# A nanobody against an FxLYD domain protein

An exposed β-sheet offers a binder little to reach into. Its nonpolar side chains must be covered, while the polar groups beside them need hydrogen-bond partners to replace the water they lose. The FxLYD domain-containing protein of Lentilactobacillus parafarraginis posed this problem for a 123-residue nanobody. All structures and effects described here were predicted, and no binding was measured.

Target sequence: MKTIRFKQTKNDYGYKTYSANVKNTTDFSFKSFSVNVKLLNANKTVIDTQPIFINDWDKGQTNRFEFTTNKRFSNYNIVKDLVD

Starting nanobody: QVQLQESGGGLVQAGGSLRLSCAASGRDSSLWVMGWFRQAPGKEREFVTAIIRSGRTTNYADSVKGRFTISRDNAKNTAYLQMNSLKPEDTAVYYCAGLSSSSRYFSYSYLYWGQGTQVTVSS

Co-folded model of the target and the binder:
């Protein structure tokens, strides 16, 4: 999976929503797909894990990846979790 | 509109077990994803685990892996969290969350939330 670049799309009293539109560039269609976004502090320590679930993600289709957090983070890693 | 109701919380001694239930009711109560979050006093809500309708589960939060097991009964629209080997650090309000089958992606604004059930683990 290519690098996903999230943009902040909301700030609701410190609860910030981060979104990205991600195209399925694999050769497969997914009935269910999930990743975990591991939020990192400046010391690269994981301070939170945020799930992202995608339903019916066909080959070539763009879908919205989104998570919400009130934690301050410096970077993130995305780890595949569930493919069905 | 879907309503989620948690049950099974309570006071338990360290090393003990509890089983939480989350029953979904109302229109469109056949949820694609059901899961659990928890919030300890003075801390932010954290994701614990989730299960999709097929019975496949996500990874568990590192702090509960090997001790907690999620399951669901689709005929009853109910998810369960079996919590074994409980520690004082597991003390929290446990919230059930659900995502409608009509949703194409995860969004916190699309989640249904229960009111929470208190789990207290004493030493």
């Amino acid at each position: 999976m290519k690098t996903i670049r999230f943009k902040q799309t909301k700030n609701d009293y410190g609860y910030k929503t981060y979104s990205a539109n991600v195209k399925n560039t694999t050769d497969f269609s997914f009935k269910s797909f999930s990743v975990n976004v591991k939020l990192l502090n400046a010391n690269k320590t994981v301070i939170d894990t945020q799930p992202i679930f995608i339903n019916d993600w066909d080959k070539g289709q763009t879908n919205r990846f989104e998570f919400t957090t009130n934690k301050r983070f410096s970077n993130y890693n995305i780890v595949k979790d569930l493919v069905d | 509109q879907v309503q989620l109701q948690e049950s099974g919380g309570g006071l338990v001694q360290a090393g003990g077990s509890l089983r939480l239930s989350c029953a979904a009711s109302g229109r469109d109560s056949s949820l694609w994803v059901m899961g659990w979050f928890r919030q300890a006093p003075g801390k932010e809500r954290e994701f614990v685990t989730a299960i999709i309708r097929s019975g496949r589960t996500t990874n568990y939060a590192d702090s509960v892996k090997g001790r907690f097991t999620i399951s669901r009964d689709n005929a009853k629209n109910t998810a369960y969290l079996q919590m074994n080997s409980l520690k004082p650090e597991d003390t929290a309000v446990y919230y059930c969350a659900g995502l409608s089958s009509s949703s194409r992606y995860f969004s916190y604004s699309y989640l249904y939330w229960g009111q929470g059930t208190q789990v207290t683990v004493s030493s």

Numbering runs sequentially along each chain, without an antibody scheme. At the start, the binder's CDR1 and CDR2 loops gathered around target Phe53, CDR2 also reached target Asp81 to Val83, and CDR3 ran along the strand bearing Phe53. Each step altered the parent sequence, the best design up to that point.

## Step 1: T58S/F106M

Binder Thr58 in CDR2 rested against target Phe53. Phe106 in CDR3 covered target Pro51, Ile52 and Phe53, pairing backbones with the last. For the binder carrying T58S/F106M, the predicted association was favored over the parent's, and both changes were kept.

The pose shifted: Ser58 only grazed target Asp81 and Leu82, Met106 had no stable contact, and several CDR3 hydrogen bonds disappeared. These contacts did not explain the gain, and neither change could be credited alone.

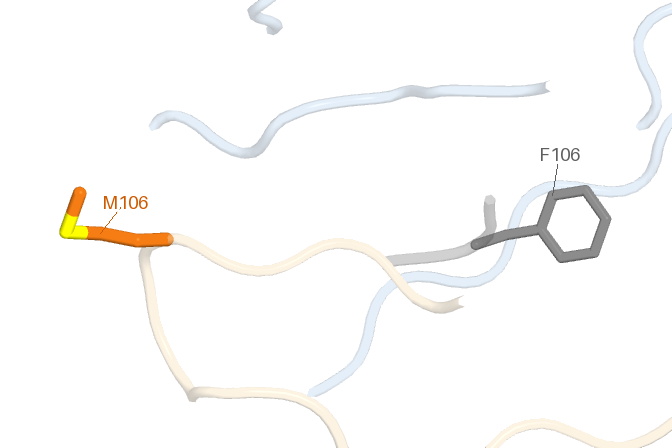
F106M, with the old binder laid onto the new pose, the old side chain gray and the new one orange; target residues, blue in the close-ups, are too distant to appear here. Only one of the repeated predictions is pictured each time, with dashes for its possible hydrogen bonds; only those that persist from model to model count as bonds in the text.

## Step 2: T57V

Binder Thr57 in CDR2 brushed target Leu82. Scoring T57V suggested essentially unchanged binding, and the parent stayed. Valine made the same glancing contact, so the hydroxyl seemed dispensable.

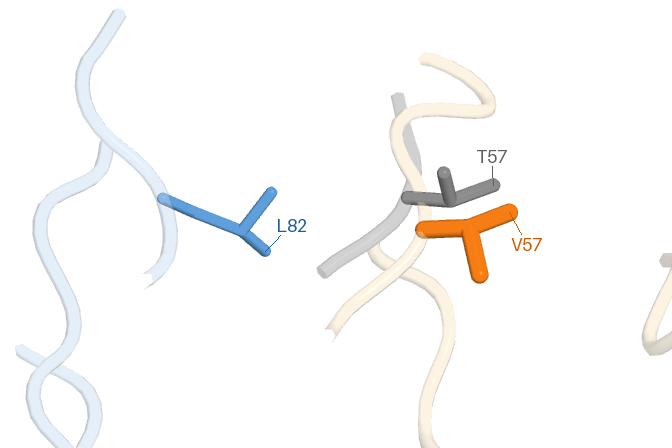
T57V beside target Leu82.

## Step 3: Y110N

Binder Tyr110 in CDR3 lightly touched target Glu66. Once Y110N was introduced, the nanobody became a much tighter binder in the prediction, and this sequence became the parent.

Asn110 made no lasting contact, but hydrogen bonds appeared from binder Glu44 to target Asn70, Asn59 to target Asn36, and the Ser103 backbone to target Asn55. Removing the ring may have let the whole binder settle better.

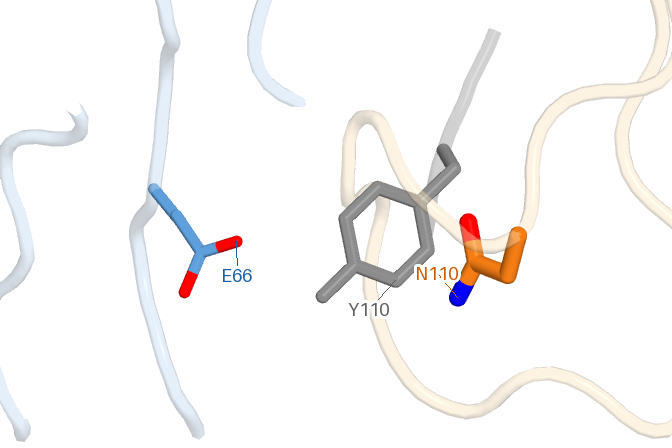
Y110N near target Glu66.

## Step 4: A50D/S107R

Binder Ala50 in CDR2 lay against target Phe53, and Ser107 in CDR3 hydrogen-bonded to target Glu66. With A50D/S107R, the modelled association was strongly disfavored, and the pair was dropped.

No reliable pose emerged. Burying a carboxylate against a phenyl ring is costly, but the bulky arginine could also have been responsible.

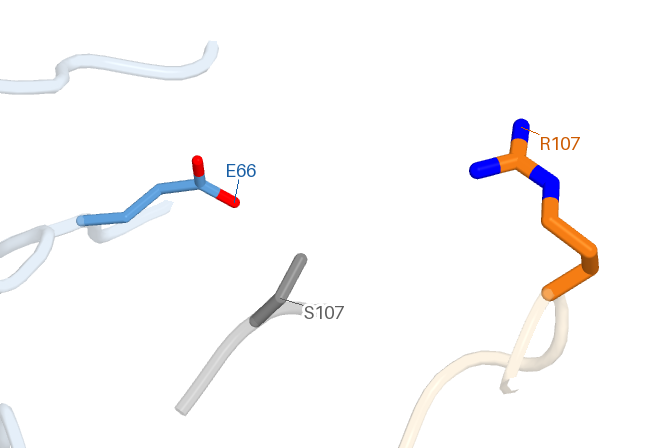
S107R near target Glu66, with the variant laid onto the earlier design's pose.

## Step 5: N59L

Binder Asn59 in CDR2 hydrogen-bonded to target Asn36 and Asp81. Scoring N59L suggested much poorer binding, so asparagine stayed.

Leucine turned to target Phe53, and binder Ile52 and Arg56 lost contacts with target Leu82 and Val83. Nonpolar packing apparently could not replace an amide that both donates and accepts hydrogen bonds.

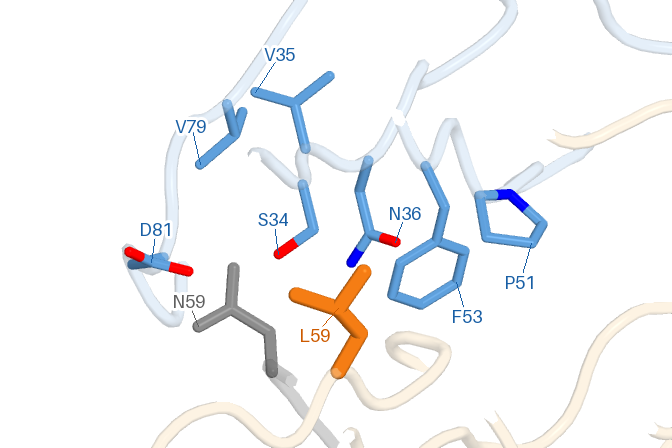
N59L among target Asn36, Phe53, Asp81 and their neighbors.

## Step 6: Y108E

Binder Tyr108 in CDR3 leaned on target Thr68. With Y108E, the nanobody was predicted to bind neither more tightly nor more weakly, and the parent was retained.

Glutamate skimmed target Glu66 and Thr68. Binder Ser107 lost its bond to Glu66, while Arg104 gained one to target Gln61, perhaps in compensation.

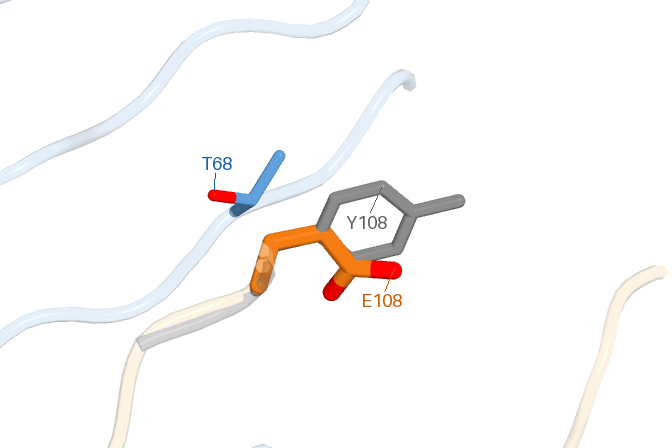
Y108E beside target Thr68.

## Step 7: S58A

In the parent, binder Ser58 now hydrogen-bonded to target Asp81. For the binder carrying S58A, the computed association was far less favorable, and the change was discarded.

Alanine had no hydroxyl to offer, and binder Ser54, Arg56 and Asn59 also lost bonds to target Asp84, Val83 and Asp81, respectively. Serine probably held a wider network in place.

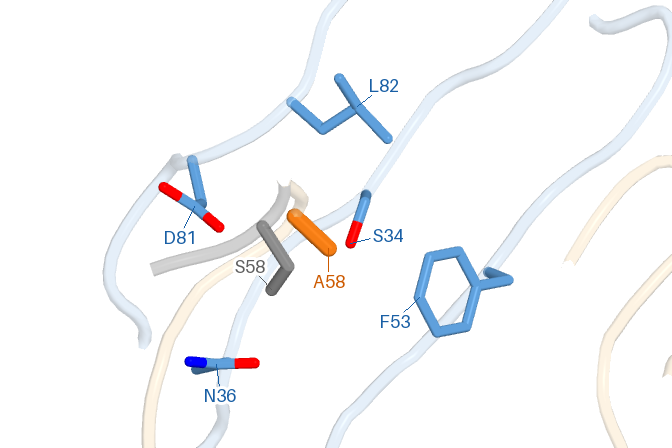
S58A near target Asn36, Phe53, Asp81 and Leu82.

## Step 8: S107Y/Y108Q

Binder Ser107 bonded to target Glu66, and Tyr108 contacted target Thr68. Scoring S107Y/Y108Q pointed to much poorer binding, and neither change was kept.

Tyr107 lay against Glu66 and hydrogen-bonded to target Arg64, while Gln108 grazed target Gln50 and Thr68. Bonds to target Asn36 and Asn55 were lost. Since position 108 had tolerated glutamate, bulk at 107 was the likelier cause, though unproven.

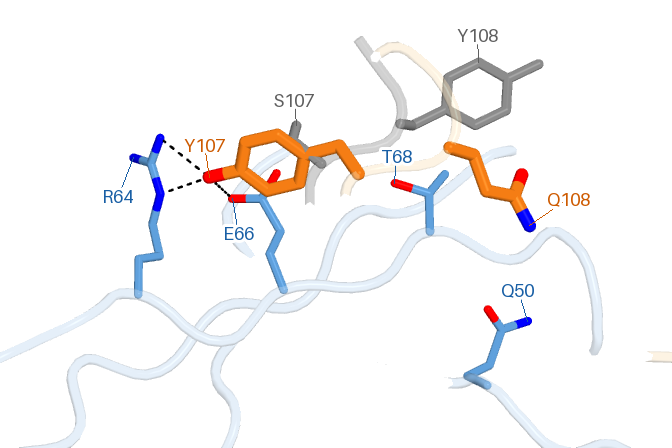
S107Y/Y108Q with target Gln50, Arg64, Glu66 and Thr68.

## Step 9: R104H/S107G

Binder Arg104 in CDR3 bonded through its backbone to target Asn55 and Asn63, while Ser107 engaged target Glu66. Once R104H/S107G was introduced, the nanobody became a far weaker binder in the model, and the parent stood.

His104 preserved both backbone bonds, but Gly107 scarcely reached Glu66, and CDR2 lost bonds to target Asn36 and Asp84. Glycine may have loosened the loop, although the two effects could not be separated.

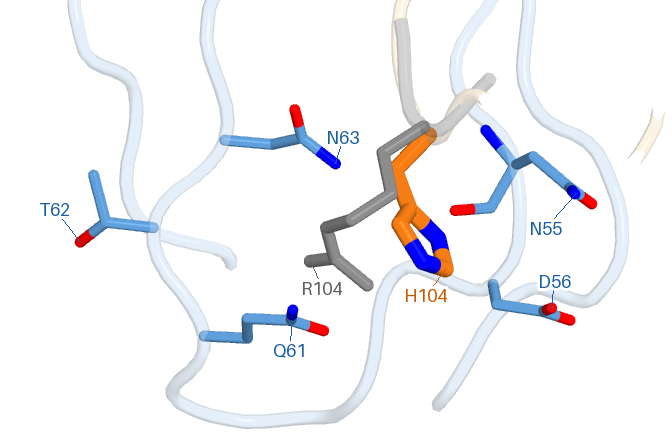
R104H near target Asn55, Gln61, Thr62 and Asn63.

## Step 10: T57V

Binder Thr57 still brushed target Leu82, now in a parent containing Asn110. With T57V, the predicted association was on par with the parent's, and threonine remained. Valine, similar in shape, kept the light contact, while binder Arg56 came to rest on target Asp84.

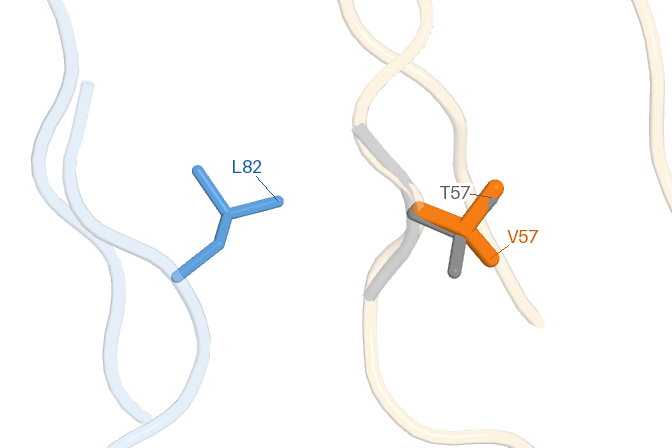
T57V next to target Leu82.

## Step 11: S103Y

Binder Ser103 in CDR3 made a backbone hydrogen bond to target Asn55. Scoring S103Y suggested about the same binding, and it was not adopted. Tyrosine made only faint contact with Asn55, without that bond, and its ring presumably faced solvent.

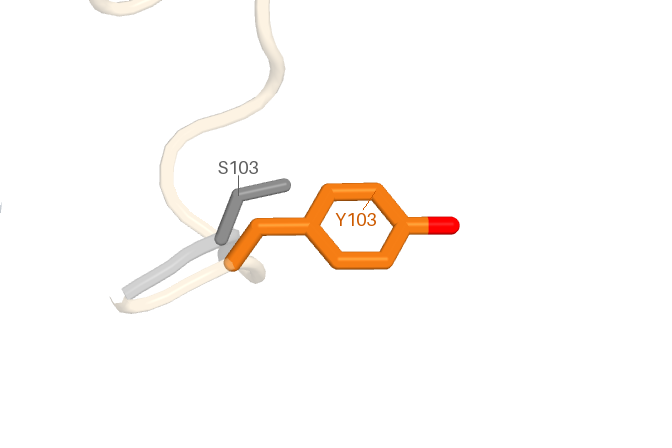
S103Y, with no target residue close enough to be drawn.

## Step 12: S58T

S58T restored the starting residue where binder Ser58 bonded to target Asp81. The nanobody became a much weaker binder in the prediction, so serine stayed.

Despite its hydroxyl, threonine merely grazed target Asp81 and Val83, and binder Ser54 and Arg56 lost their hold on target Asp84. Together with S58A, this suggested a need for a hydroxyl unhindered by an adjacent methyl group.

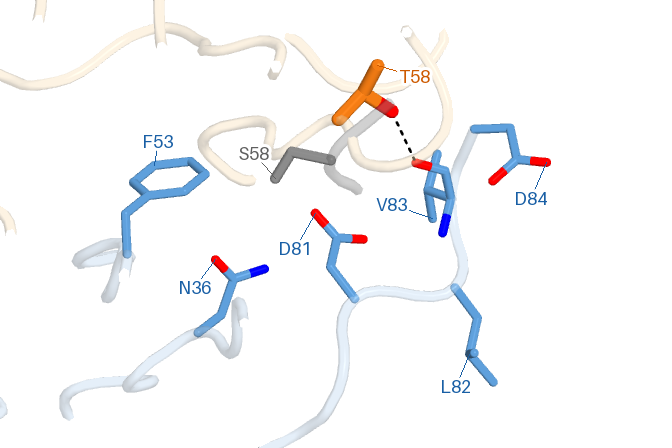
S58T near target Phe53 and Asp81 to Asp84.

## Step 13: M106I

By this stage, binder Met106 covered target Pro51 and Phe53 and paired backbones with Phe53. For the binder carrying M106I, the modelled association was heavily disfavored, and methionine was retained.

The complex could not be placed with confidence. Phenylalanine and methionine had both fitted here, so isoleucine's branching close to the backbone may have been the obstacle.

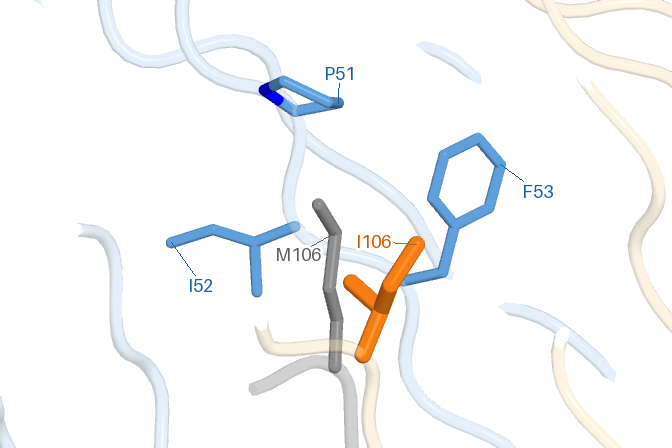
M106I against target Pro51, Ile52 and Phe53.

## Step 14: T57Y

Binder Thr57 sat at the fringe of target Leu82. Scoring T57Y suggested far poorer binding, and it was set aside.

Tyrosine pressed against target Ser34 and Leu82, but binder Ile52, Ser54 and Arg56 lost contacts along target Leu82 to Asp84. The ring seemed to displace its own loop.

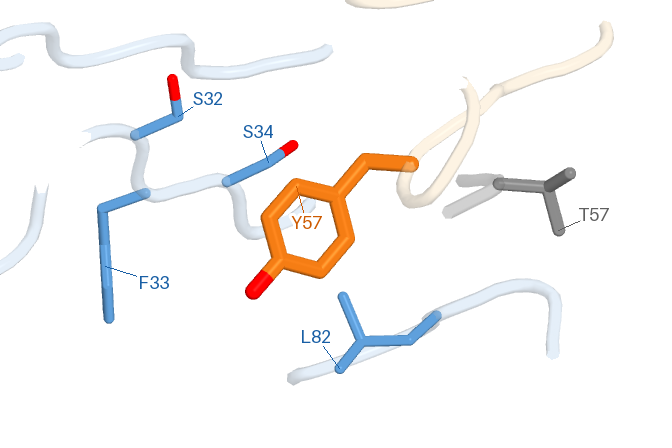
T57Y with target Ser32, Phe33, Ser34 and Leu82.

## Step 15: L99V

Binder Leu99 in CDR3 just reached target Phe53. Once L99V was introduced, the nanobody became a tighter binder in the model, and the change entered the parent sequence.

Valine had no persistent target contact, but binder Trp32 in CDR1 hydrogen-bonded to target Ser32, and Arg56 lay against target Asp84. The shorter side chain may have given neighboring loops room to settle.

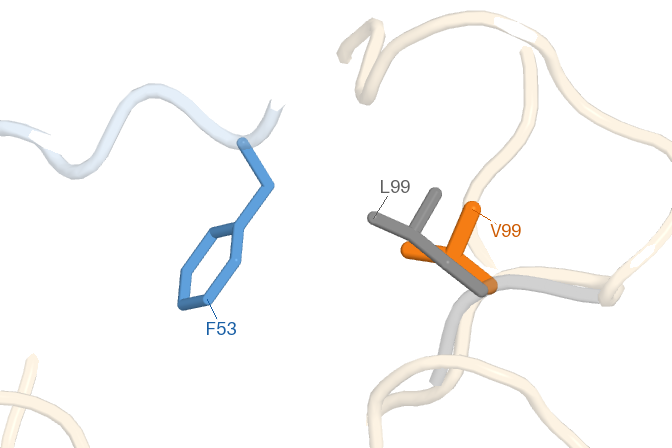
L99V near target Phe53.

## Step 16: V33N/N59Y

Binder Val33 in CDR1 contacted target Phe53, while Asn59 bonded to target Asn36, Asp81 and the Lys80 backbone. With V33N/N59Y, the computed association was strongly disfavored, and both changes were dropped.

No dependable pose was found. Either a polar group against Phe53 or the loss of the Asn59 amide could have accounted for this.

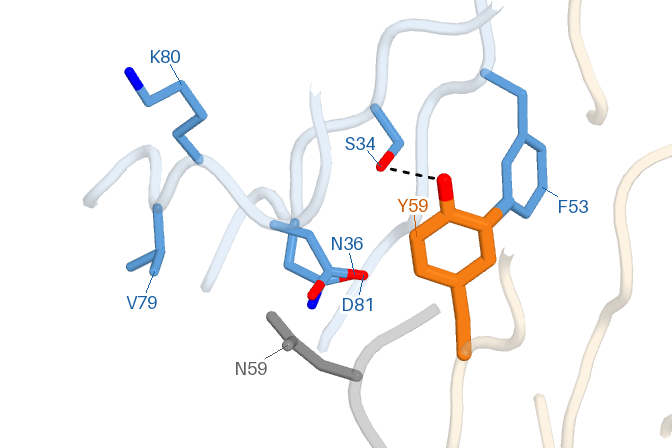
N59Y among target Asn36, Phe53, Lys80 and Asp81.

## Step 17: T57Y

In the parent containing Val99, binder Thr57 again skimmed target Leu82. Scoring T57Y suggested much poorer binding, and the parent was kept.

The ring contacted target Ser32, Ser34 and Leu82, while binder Ile52 and Arg56 lost contacts with target Leu82 to Asp84. As before, added bulk appeared to cost more than it supplied.

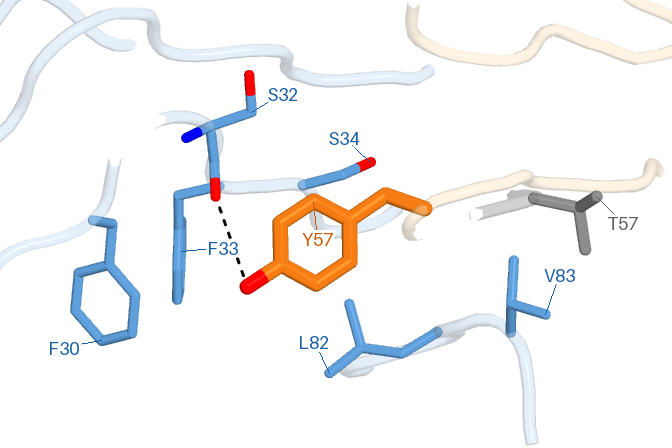
T57Y near target Ser32, Ser34, Leu82 and Val83.

## What this target wants from a binder

The best design carried T58S/L99V/F106M/Y110N. Its interface was modelled with confidence, and its predicted binding was far better than that of the start.

Final nanobody: QVQLQESGGGLVQAGGSLRLSCAASGRDSSLWVMGWFRQAPGKEREFVTAIIRSGRTSNYADSVKGRFTISRDNAKNTAYLQMNSLKPEDTAVYYCAGVSSSSRYMSYSNLYWGQGTQVTVSS

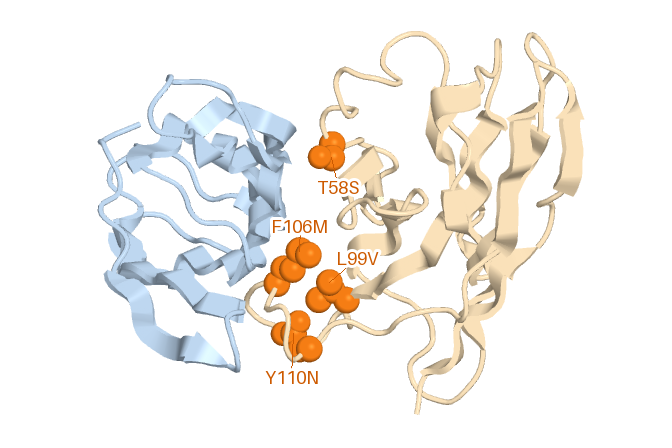
The final complex, with the target pale blue, the binder pale orange and side chains that differ from the start as orange spheres.

The predictions favored a nonpolar cover for target Pro51 and Phe53, supplied by binder Trp32, Val33, Phe47, Ala50, Ile52 and Met106. Backbone hydrogen bonds from binder Arg104 and Met106 to target Asn55 and Phe53 secured CDR3. Alongside, they favored a precise polar network in CDR2: serine at 58 for target Asp81, asparagine at 59 for Asn36 and Asp81, and Ser54 and Arg56 for Asp84.

Smaller side chains were preferred at binder positions 99 and 110, even without direct contact, while 103 and 108 each tolerated a very different residue. The predictions argued against tyrosine at 57, alanine or threonine at 58, leucine at 59 and isoleucine at 106. Polar residues at 33 or 50 and replacements for Ser107 also fared badly, but were tested only in pairs. New contacts repeatedly failed to pay when they came at the expense of CDR2's hold on target Asp81 to Asp84.